The target is a periplasmic binding protein domain-containing protein from Bacillota, and the binder is a 65-residue minibinder with three helices.

Target sequence: MDIPVNSKEHRRRKEMRKKGLCMAATLLAAAIFCSGCSTDTSPSGNTTVGQQSSAAQTGETVKKETDTSSEKEAPAQDGGNKIVNVSDYLIGYSQLANTGTYRIAETNSMKDEAEKRGFKLIVTDAQDNTAKQVSDVEDLIAQNIDLLILSPREFEGLETALQTAKENSVPVILVDRLAKGEAGVDYVTYIATDFVWEGQAAGEWLKDKTGGTCNIIELTGTVGSSSAQDRATGFAGVVDQNEGMKIIASQTGNFERSEGQKVMENLLQAHGGEVDAVFCHNDQMALGAVQAIKAAGYKPNEDILVIGIDGEMDSFKSVIAGEMSATVVSSPMYGPITFDTVEKILAGQEVPEQTIMEGVVVDAGNAQENMELAY

Starting binder sequence: SLLDEIREFMDDPERERLDRIQARFRRAMAEAGDDEDQRRVVRRQFMYQLRTLLFFAEQRLEEEE

Modelled complex:
């Protein structure tokens, strides 16, 4: 037995590890900082990381003080998700790409909301490269961000980035596409639209329009993204239940307008006279498909129905002009809901494991009345 | 103190984050002055941020075992 070992200090360190630091912090807060506070303050009392926040009412504003002006008051809730001194906090946003109308709108929604609320925001651009996105996350963490917002490029390949955030005690919000991991373990929460429902809604629209009989080309999104996978799953679920509906070809256009156009041109050469519809995983590819259809001598929305997803302004205009047939709104306007969630997390409030924003199907019958949804 | 003992089990990133949490708490309490409602909000915010940091530290120590 080694005599020079400080066995009292060694046993204290072991005991501290066995009892858990979280329990020790609770006792410290009660003893030193909150002698009356722990009896008065009734926060949710749930576990702090990854817990669902089903009971929280967060109806309060980004304003710093009660304003008695002309605002008609929904019942205000005192001190909901408001945090003190928001300008002290640094938020990192790892964006997968900054090309195309969707990603630009998503990024601007985040920047505008951070500015409106007074948060400092650092934004990185992975340039559609998952390995670069890992490096971008590491660079953000090295700048001592207090929270990471991550729009993943693809489902797999970001596990080490999430591990680095965990090792540095940086809470993570996933936005839009999903990354591999577990809520409450690898990231706090996931905010998205319902990608399976978007594919299903497009399929149901097409079924209703065609009476359940049509030959379909599918232009898929980025291989490895959860959005493309889930949209394909939702659409296939409708097609598989309707014997007259057939996906006769499926190829990726990587969510890009010019690539979608090129792929559609090639598929029309192979299948031309038998194509009744094209389902595109996003509006950029759908707008490309419209051009390919015209170039091949067909009339879009007359000879070949064109269905997209997102609800960008050009797709709304295309629907009104009678060239695209429909789009399923999948809003990129994540800023408000994401920053509500940022404030809850920084205030130590619980948030649900996921939050799903609702969409709507837009066609010629309702495009004009839904123009405010376009980005 | 107990806080000093807790810091002993933290790694350098965790200690650096704890220092920021404490500095933010002290400044916010000074700014709240005698406003008891504001002081209660500041204490609640500090308590949750500290508990969250220590939850991550506990997970790291368990994974190292």
């Amino acid at each position: 037995m080694d005599i020079p070992v400080n066995s009292k200090e060694h046993r204290r360190r072991k005991e501290m590890r066995k009892k858990g630091l979280c329990m020790a912090a609770t006792l410290l807060a009660a003893a030193i900082f909150c002698s009356g506070c722990s009896t008065d303050t009734s926060p949710s009392g749930n576990t702090t990381v990854g817990q669902q926040s089903s009971a929280a009412q967060t109806g309060e504003t980004v304003k710093k003080e009660t304003d008695t002006s002309s605002e008609k008051e929904a019942p205000a809730q005192d001190g909901g998700n408001k945090i003190v001194n928001v300008s002290d906090y640094l938020i990192g946003y790892s964006q997968l790409a900054n090309t195309g109308t969707y990603r630009i709108a998503e990024t601007n929604s985040m920047k505008d909301e951070a500015e409106k609320r007074g948060f400092k925001l650092i934004v990185t651009d992975a340039q559609d490269n998952t390995a670069k996105q890992v490096s971008d996350v590491e660079d953000l963490i090295a700048q001592n961000i207090d929270l990471l917002i991550l729009s993943p490029r693809e489902f797999e390949g970001l596990e080490t980035a999430l591990q680095t955030a965990k090792e540095n005690s940086v809470p993570v919000i996933l936005v839009d596409r999903l990354a591999k991991g577990e809520a409450g373990v690898d990231y706090v929460t996931y905010i998205a639209t319902d990608f399976v429902w978007e594919g299903q809604a497009a399929g149901e629209w097409l079924k209703d329009k065609t009476g359940g009989t049509c030959n379909i080309i599918e232009l898929t999104g980025t291989v490895g993204s959860s959005s493309a996978q889930d949209r394909a799953t939702g659409f296939a679920g409708v097609v598989d239940q309707n014997e007259g509906m057939k996906i006769i070809a499926s190829q990726t256009g990587n969510f890009e307008r010019s690539e979608g156009q090129k792929v559609m041109e090639n598929l029309l050469q192979a299948h031309g006279g038998e194509v009744d519809a094209v389902f595109c995983h996003n509006d950029q590819m759908a707008l490309g498909a419209v051009q390919a259809i015209k170039a091949a001598g067909y009339k879009p929305n007359e000879d070949i129905l064109v269905i997209g997803i997102d609800g960008e302004m050009d797709s709304f205009k295309s629907v009104i002009a009678g060239e695209m047939s429909a789009t399923v709104v999948s809003s990129p306007m994540y800023g408000p809901i994401t920053f509500d969630t940022v404030e809850k997390i920084l205030a130590g409030q619980e948030v649900p494991e996921q939050t799903i924003m609702e969409g709507v199907v837009v066609d010629a019958g309702n495009a004009q009345e839904n123009m405010e949804l376009a980005y | 103190s107990l806080l000093d003992e807790i810091r002993e089990f933290m790694d350098d990133p965790e200690r650096e984050r704890l220092d920021r949490i404490q500095a933010r708490f002290r400044r916010a309490m000074a700014e709240a002055g005698d406003d008891e409602d504001q002081r209660r909000v500041v204490r609640r915010q500090f308590m949750y941020q500290l508990r969250t940091l220590l939850f991550f530290a506990e997970q790291r120590l368990e994974e190292e075992e």

The site has a hydrophobic part and a more polar part. A target helix bearing Leu21, Ala24, Ala25 and Leu28 meets nonpolar side chains on binder helices 1 and 3. Target Asn85, Asp88, Tyr89 and Asp146 form hydrogen bonds and salt bridges with binder helices 2 and 3.

All structures and rankings here come from computation, and none reflects a measured affinity. Each variant makes one edit to the best design so far and is compared with it.

## Variant 1: Glu58Phe

Glu58Phe, in binder helix 3, ranks worse. The glutamate only grazes target Leu21 and Cys22, and with phenylalanine the binder cannot be placed reliably. These neighbours are nonpolar, but a rigid aromatic ring may be the wrong size or shape to sit beside them.

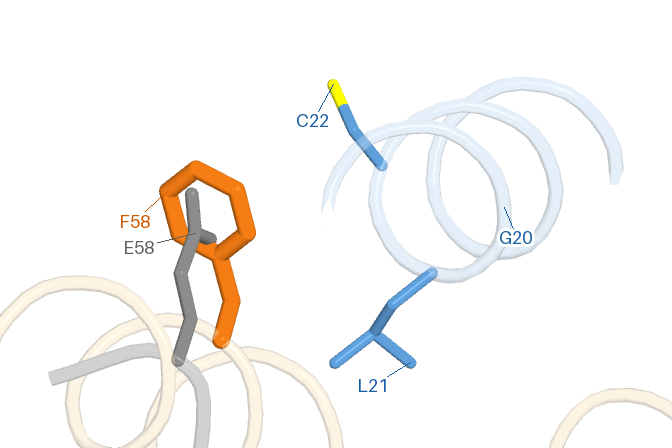
Glu58Phe near target Gly20, Leu21 and Cys22, with the old side chain gray, the new one orange and target residues blue. Dashes in these pictures mark polar contacts in a single prediction; the text counts only contacts that most of the models share.

## Variant 2: Gln45Trp

With Gln45Trp in helix 3, the modelled interface deteriorates. The glutamine hydrogen-bonds to target Tyr89 and the backbone of target Val84, whereas the variant has no dependable pose. Tryptophan is much larger and lacks the amide's ability to both donate and accept hydrogen bonds, which probably matters here.

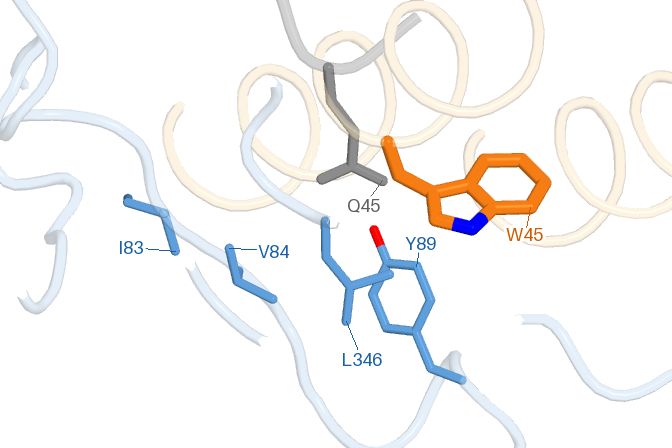
Gln45Trp with target Ile83, Val84, Tyr89 and Leu346.

## Variant 3: Leu2Ile

The predicted effect of Leu2Ile, at the start of helix 1, is negative. Leucine rests against target Leu28, and after the edit the binder's placement is uncertain. Isoleucine is similarly hydrophobic, so its branching next to the backbone, which suits helices less well, is a possible cause.

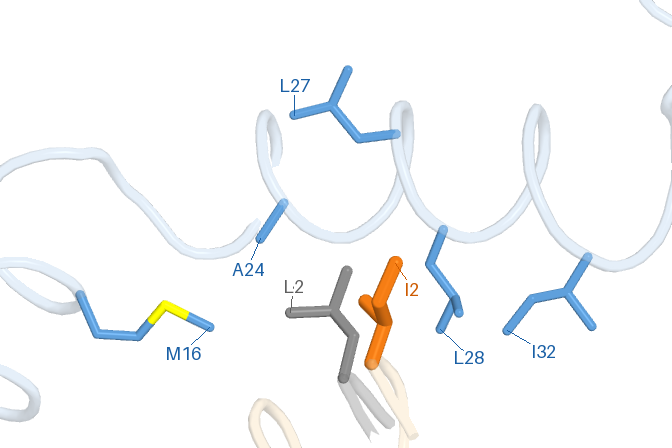
Leu2Ile, with the variant laid onto the earlier pose, near target Ala24, Leu27 and Leu28.

## Variant 4: Arg20Trp

Arg20Trp in helix 2 ranks worse. Arginine lies against target Asn144, but the tryptophan variant yields no trustworthy complex. A flexible, positive side chain plausibly suits this polar surface, near target Asp146, better than a bulky ring does.

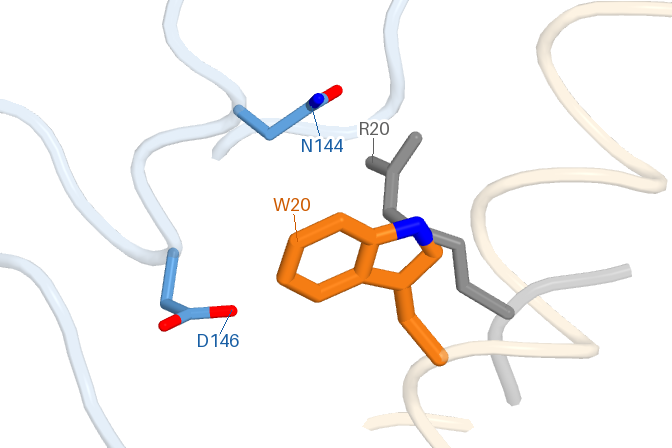
Arg20Trp beside target Asn144 and Asp146.

## Variant 5: Gln49Leu

Gln49Leu in helix 3 has a negative predicted effect. The glutamine hydrogen-bonds to target Tyr89 and the backbone of target Leu346. A leucine side chain cannot make those bonds, which may be why the model finds no convincing pose.

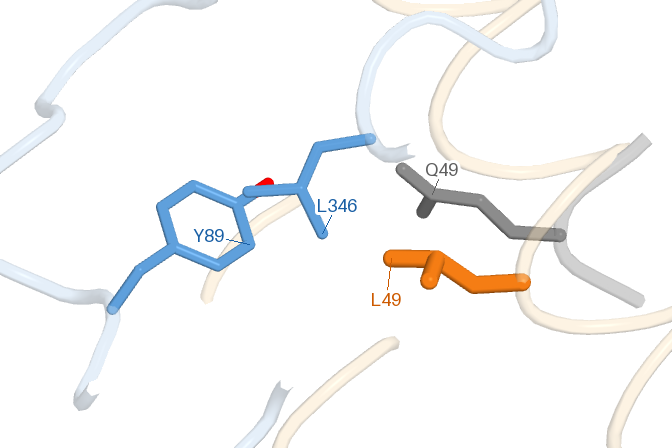
Gln49Leu with target Tyr89 and Leu346.

## Variant 6: Gln38His

Gln38His, early in helix 3, ranks about the same. Histidine packs against target Val84, which glutamine only brushed, and binder Val41 replaces binder Val42 against that same residue. Binder Arg20 gains a hydrogen bond to target Asn144, and binder Gln45 reaches target Ile83. The rearrangement brings no net benefit, and the edit is not kept.

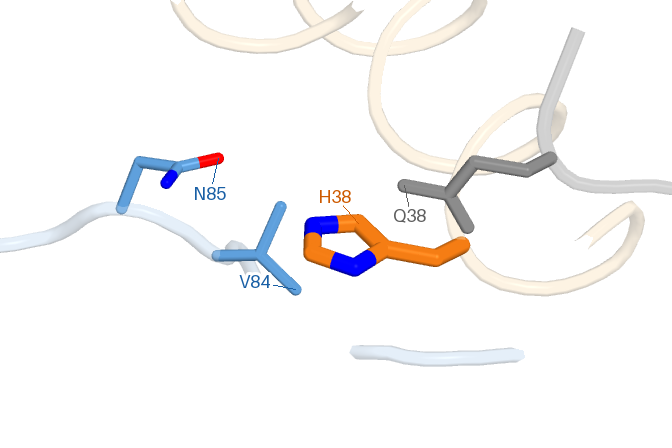
Gln38His next to target Val84 and Asn85.

## Variant 7: Phe46Ile

After Phe46Ile in helix 3, the modelled interface deteriorates. The phenylalanine has no consistent contact with the target, yet the variant cannot be positioned with confidence. Contacts do not explain this, though the ring may support the binder's own fold. The starting sequence remains the best design so far.

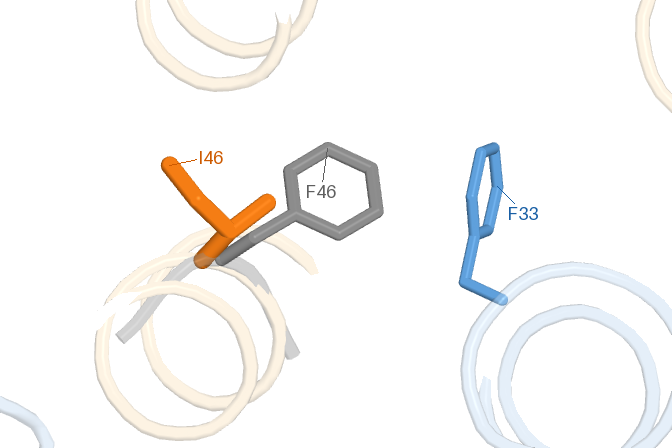
Phe46Ile near target Phe33, with the variant laid onto the earlier pose.

## Variant 8: Glu58Ile

Glu58Ile ranks far better and is carried forward. Isoleucine packs against target Leu21 and Cys22, which glutamate scarcely reached. The pose also shifts: binder Arg44 meets target Cys37, binder Gln45 packs against target Val84, and binder Met47 moves from target Ala29 to Leu28. Binder Leu2 and Leu3 leave target Leu28.

Since phenylalanine at position 58 ranks worse, hydrophobicity alone is not enough. A compact aliphatic side chain appears to fit this face of the target helix, although some of the gain may come through the shifted pose.

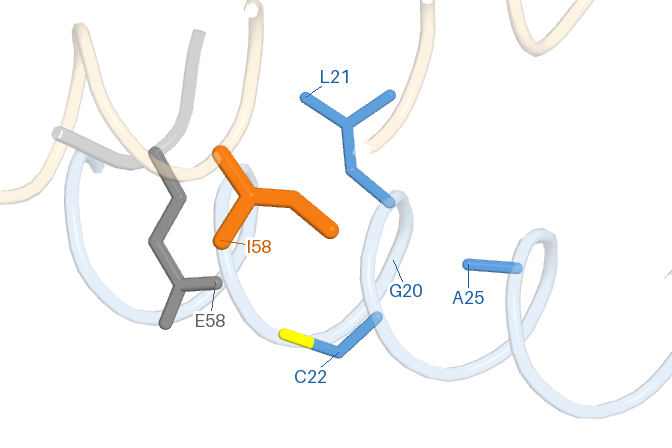
Glu58Ile with target Gly20, Leu21, Cys22 and Ala25.

## Variant 9: Glu31Asn

With Glu31Asn in helix 2, the modelled interface deteriorates sharply. Glutamate hydrogen-bonds to target Asn85, while asparagine hardly reaches it, probably because it is one carbon shorter. Elsewhere, binder Arg44 loses target Cys37 and binder Glu62 loses target Lys18, so the cost may extend beyond the local bond.

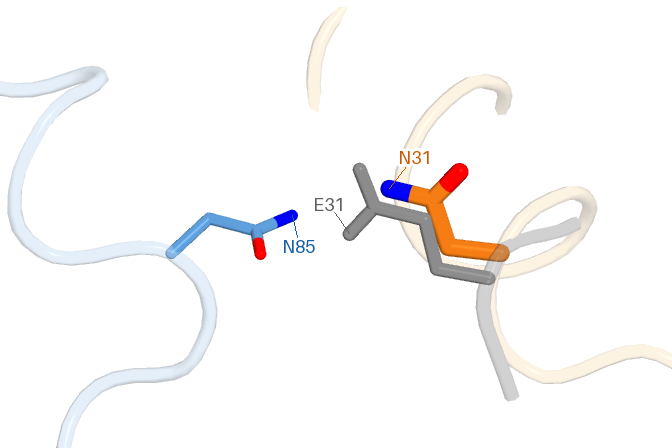
Glu31Asn beside target Asn85.

## Variant 10: Arg17Lys

Arg17Lys in binder helix 2 leaves the ranking essentially unchanged. Arginine forms a salt bridge with target Asp146, hydrogen-bonds to the backbone of target Ile145 and Ser169, and lies against that serine. Lysine retains only the bond to the Ser169 backbone. The contacts do not explain why these losses cost so little. Arginine stays.

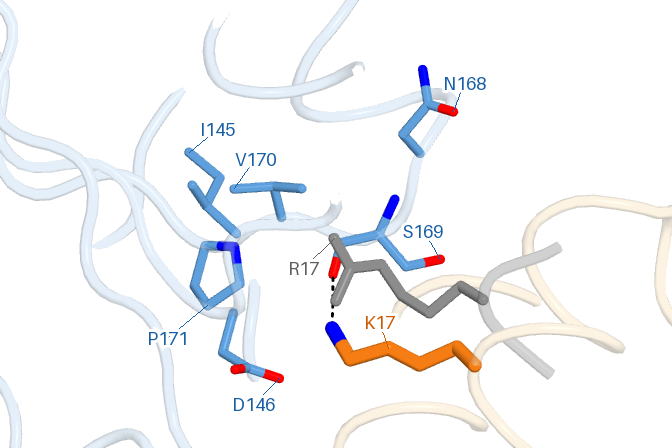
Arg17Lys among target Ile145, Asp146, Asn168 and Ser169.

## Variant 11: Phe9Leu

The predicted effect of Phe9Leu in helix 1 is positive, and it joins Glu58Ile in the best design so far. Both side chains pack against target Arg17, Gly20 and Leu21, and elsewhere binder Arg44 loses its contact with target Cys37. No new partner accounts for the gain, but the smaller leucine may settle more comfortably against the target helix.

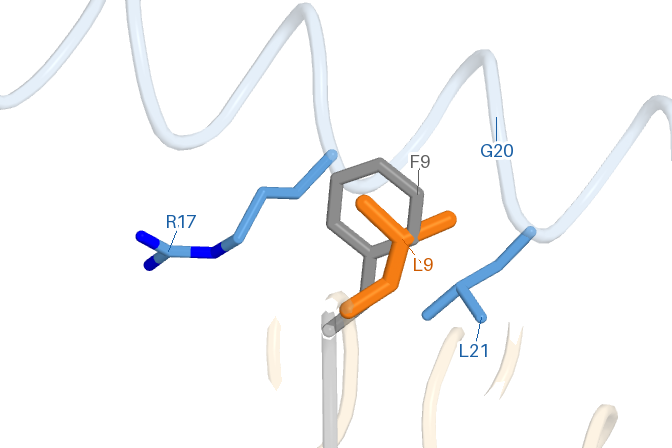
Phe9Leu with target Arg17, Gly20 and Leu21.

## Variant 12: Tyr48Gly

With Tyr48Gly in helix 3, the modelled interface improves, and the edit is kept. Tyrosine packs against target Ile32, Ala347 and Gly348, which glycine only skims. Binder Gln45 gains contact with target Ile83 and binder Phe56 with target Val170, while binder Arg51 loses target Leu28. Glycine usually destabilizes a helix, but removing the ring may let other parts of this one sit closer to the target.

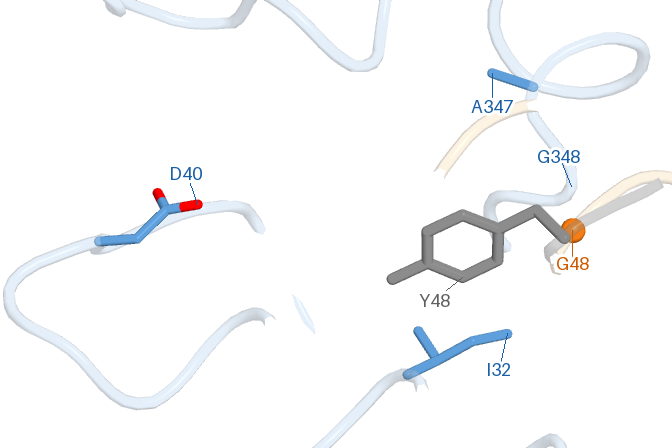
Tyr48Gly near target Ile32, Ala347 and Gly348.

## Variant 13: Ala28Ile

Ala28Ile in helix 2 ranks far worse. Alanine makes only glancing contact with target Val84 and Asn85, whereas isoleucine presses against both, and binder Val41 also meets target Val84. Added contact evidently need not help. The branched side chain may crowd the area where binder Glu31 and Gln45 make hydrogen bonds, although neither loses them in the model.

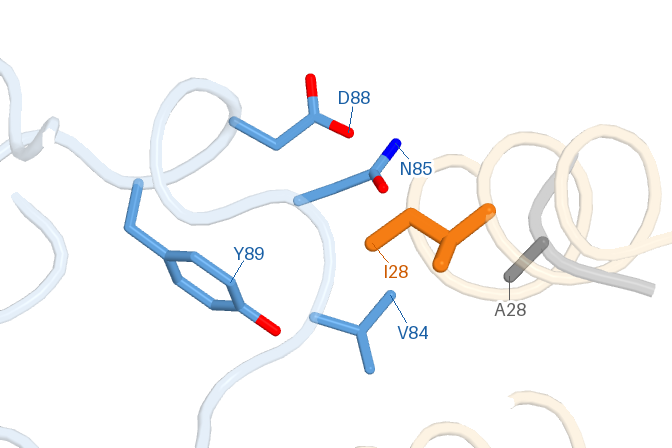
Ala28Ile with target Val84, Asn85, Asp88 and Tyr89.

## Variant 14: Pro13Lys

Pro13Lys, at the start of helix 2, has a neutral predicted effect and is not retained. Proline lightly touches target Glu167 and Asn168, while lysine packs against Asn168. The pose shifts, and binder Glu64 gains contact with target Lys14. These polar contacts may be too exposed to contribute much.

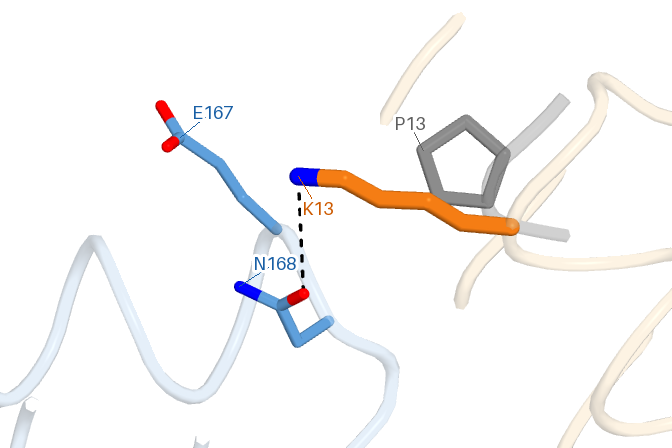
Pro13Lys beside target Glu167 and Asn168.

## Variant 15: Met47Ile

Met47Ile in helix 3 ranks level with the best design so far. Either side chain lies against target Leu28 and Ile32, suggesting that this hydrophobic patch accepts more than one shape. Methionine is retained.

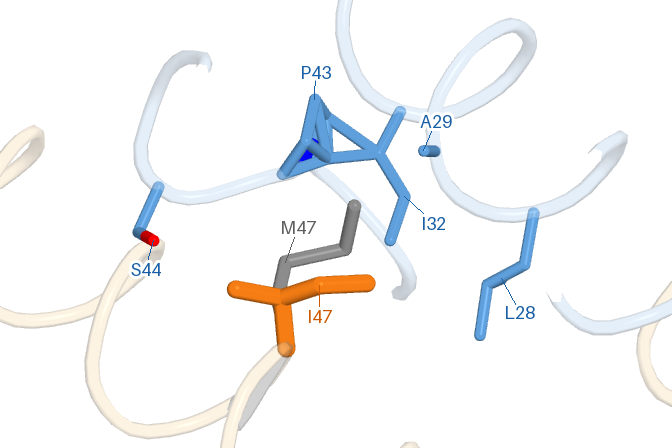
Met47Ile near target Leu28, Ala29 and Ile32, with the old binder laid onto the new pose.

## Variant 16: Leu54Val

Leu54Val in helix 3 makes little difference to the ranking. Leucine covers target Ala24, Ala25 and Leu28, while valine meets target Leu21 and Ala25. Binder Leu2 and Leu3 return to target Leu28, with Leu2 also reaching target Leu27, which may compensate for the smaller side chain. The edit is not carried forward.

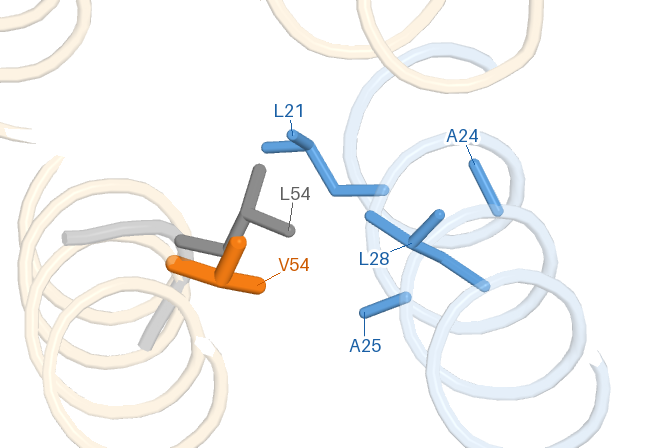
Leu54Val with target Leu21, Ala24, Ala25 and Leu28.

## Variant 17: Arg44Leu

Arg44Leu in helix 3 ranks about the same, so arginine stays. Its salt bridge with target Asp40 gives way to faint leucine contacts with target Ile32, Ser35 and Ala347. That aspartate lies in a loop, and the bridge may add little if it is mobile or exposed to water.

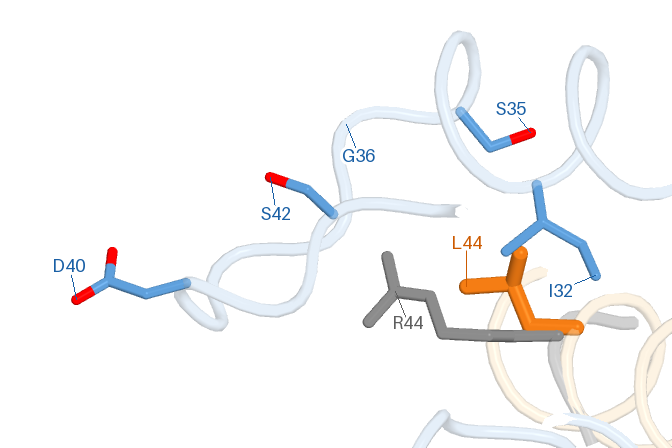
Arg44Leu near target Ile32, Ser35 and Asp40.

## The resulting design

The best design overall is variant 12, which carries Phe9Leu, Tyr48Gly and Glu58Ile. It ranks far better than the start, and its interface is predicted with confidence.

Final binder sequence: SLLDEIRELMDDPERERLDRIQARFRRAMAEAGDDEDQRRVVRRQFMGQLRTLLFFAIQRLEEEE

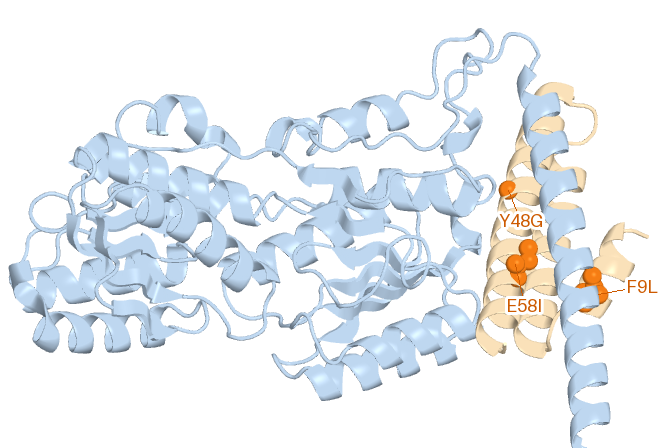
The whole final complex, with the target pale blue, the binder pale orange and side chains that differ from the start as orange spheres.

Against the target's hydrophobic helix, the predictions favor medium-sized aliphatic side chains. Binder Ile58 gives the largest gain and Leu9 adds to it, with phenylalanine less suitable at both positions. Binder Met47 and Leu54 extend this surface and tolerate isoleucine and valine, respectively.

On the polar side, the predictions favor keeping binder Gln45 and Gln49 for their hydrogen bonds to target Tyr89 and the nearby backbone, and binder Glu31 for its reach to target Asn85. Binder Arg17, Arg24 and Arg27 complement the acidic patch at target Asp88 and Asp146. Lysine is tolerated at the first of these binder positions, and the others are untested.

The predictions also favor little bulk at binder positions 28 and 48, where alanine outranks isoleucine and glycine outranks tyrosine, respectively. They argue against tryptophan at binder positions 20 and 45, leucine at 49, asparagine at 31, and isoleucine in place of binder Leu2 or Phe46. Overall, they favor aliphatic packing of the right size beside a preserved polar network, and extra contact alone is a poor guide.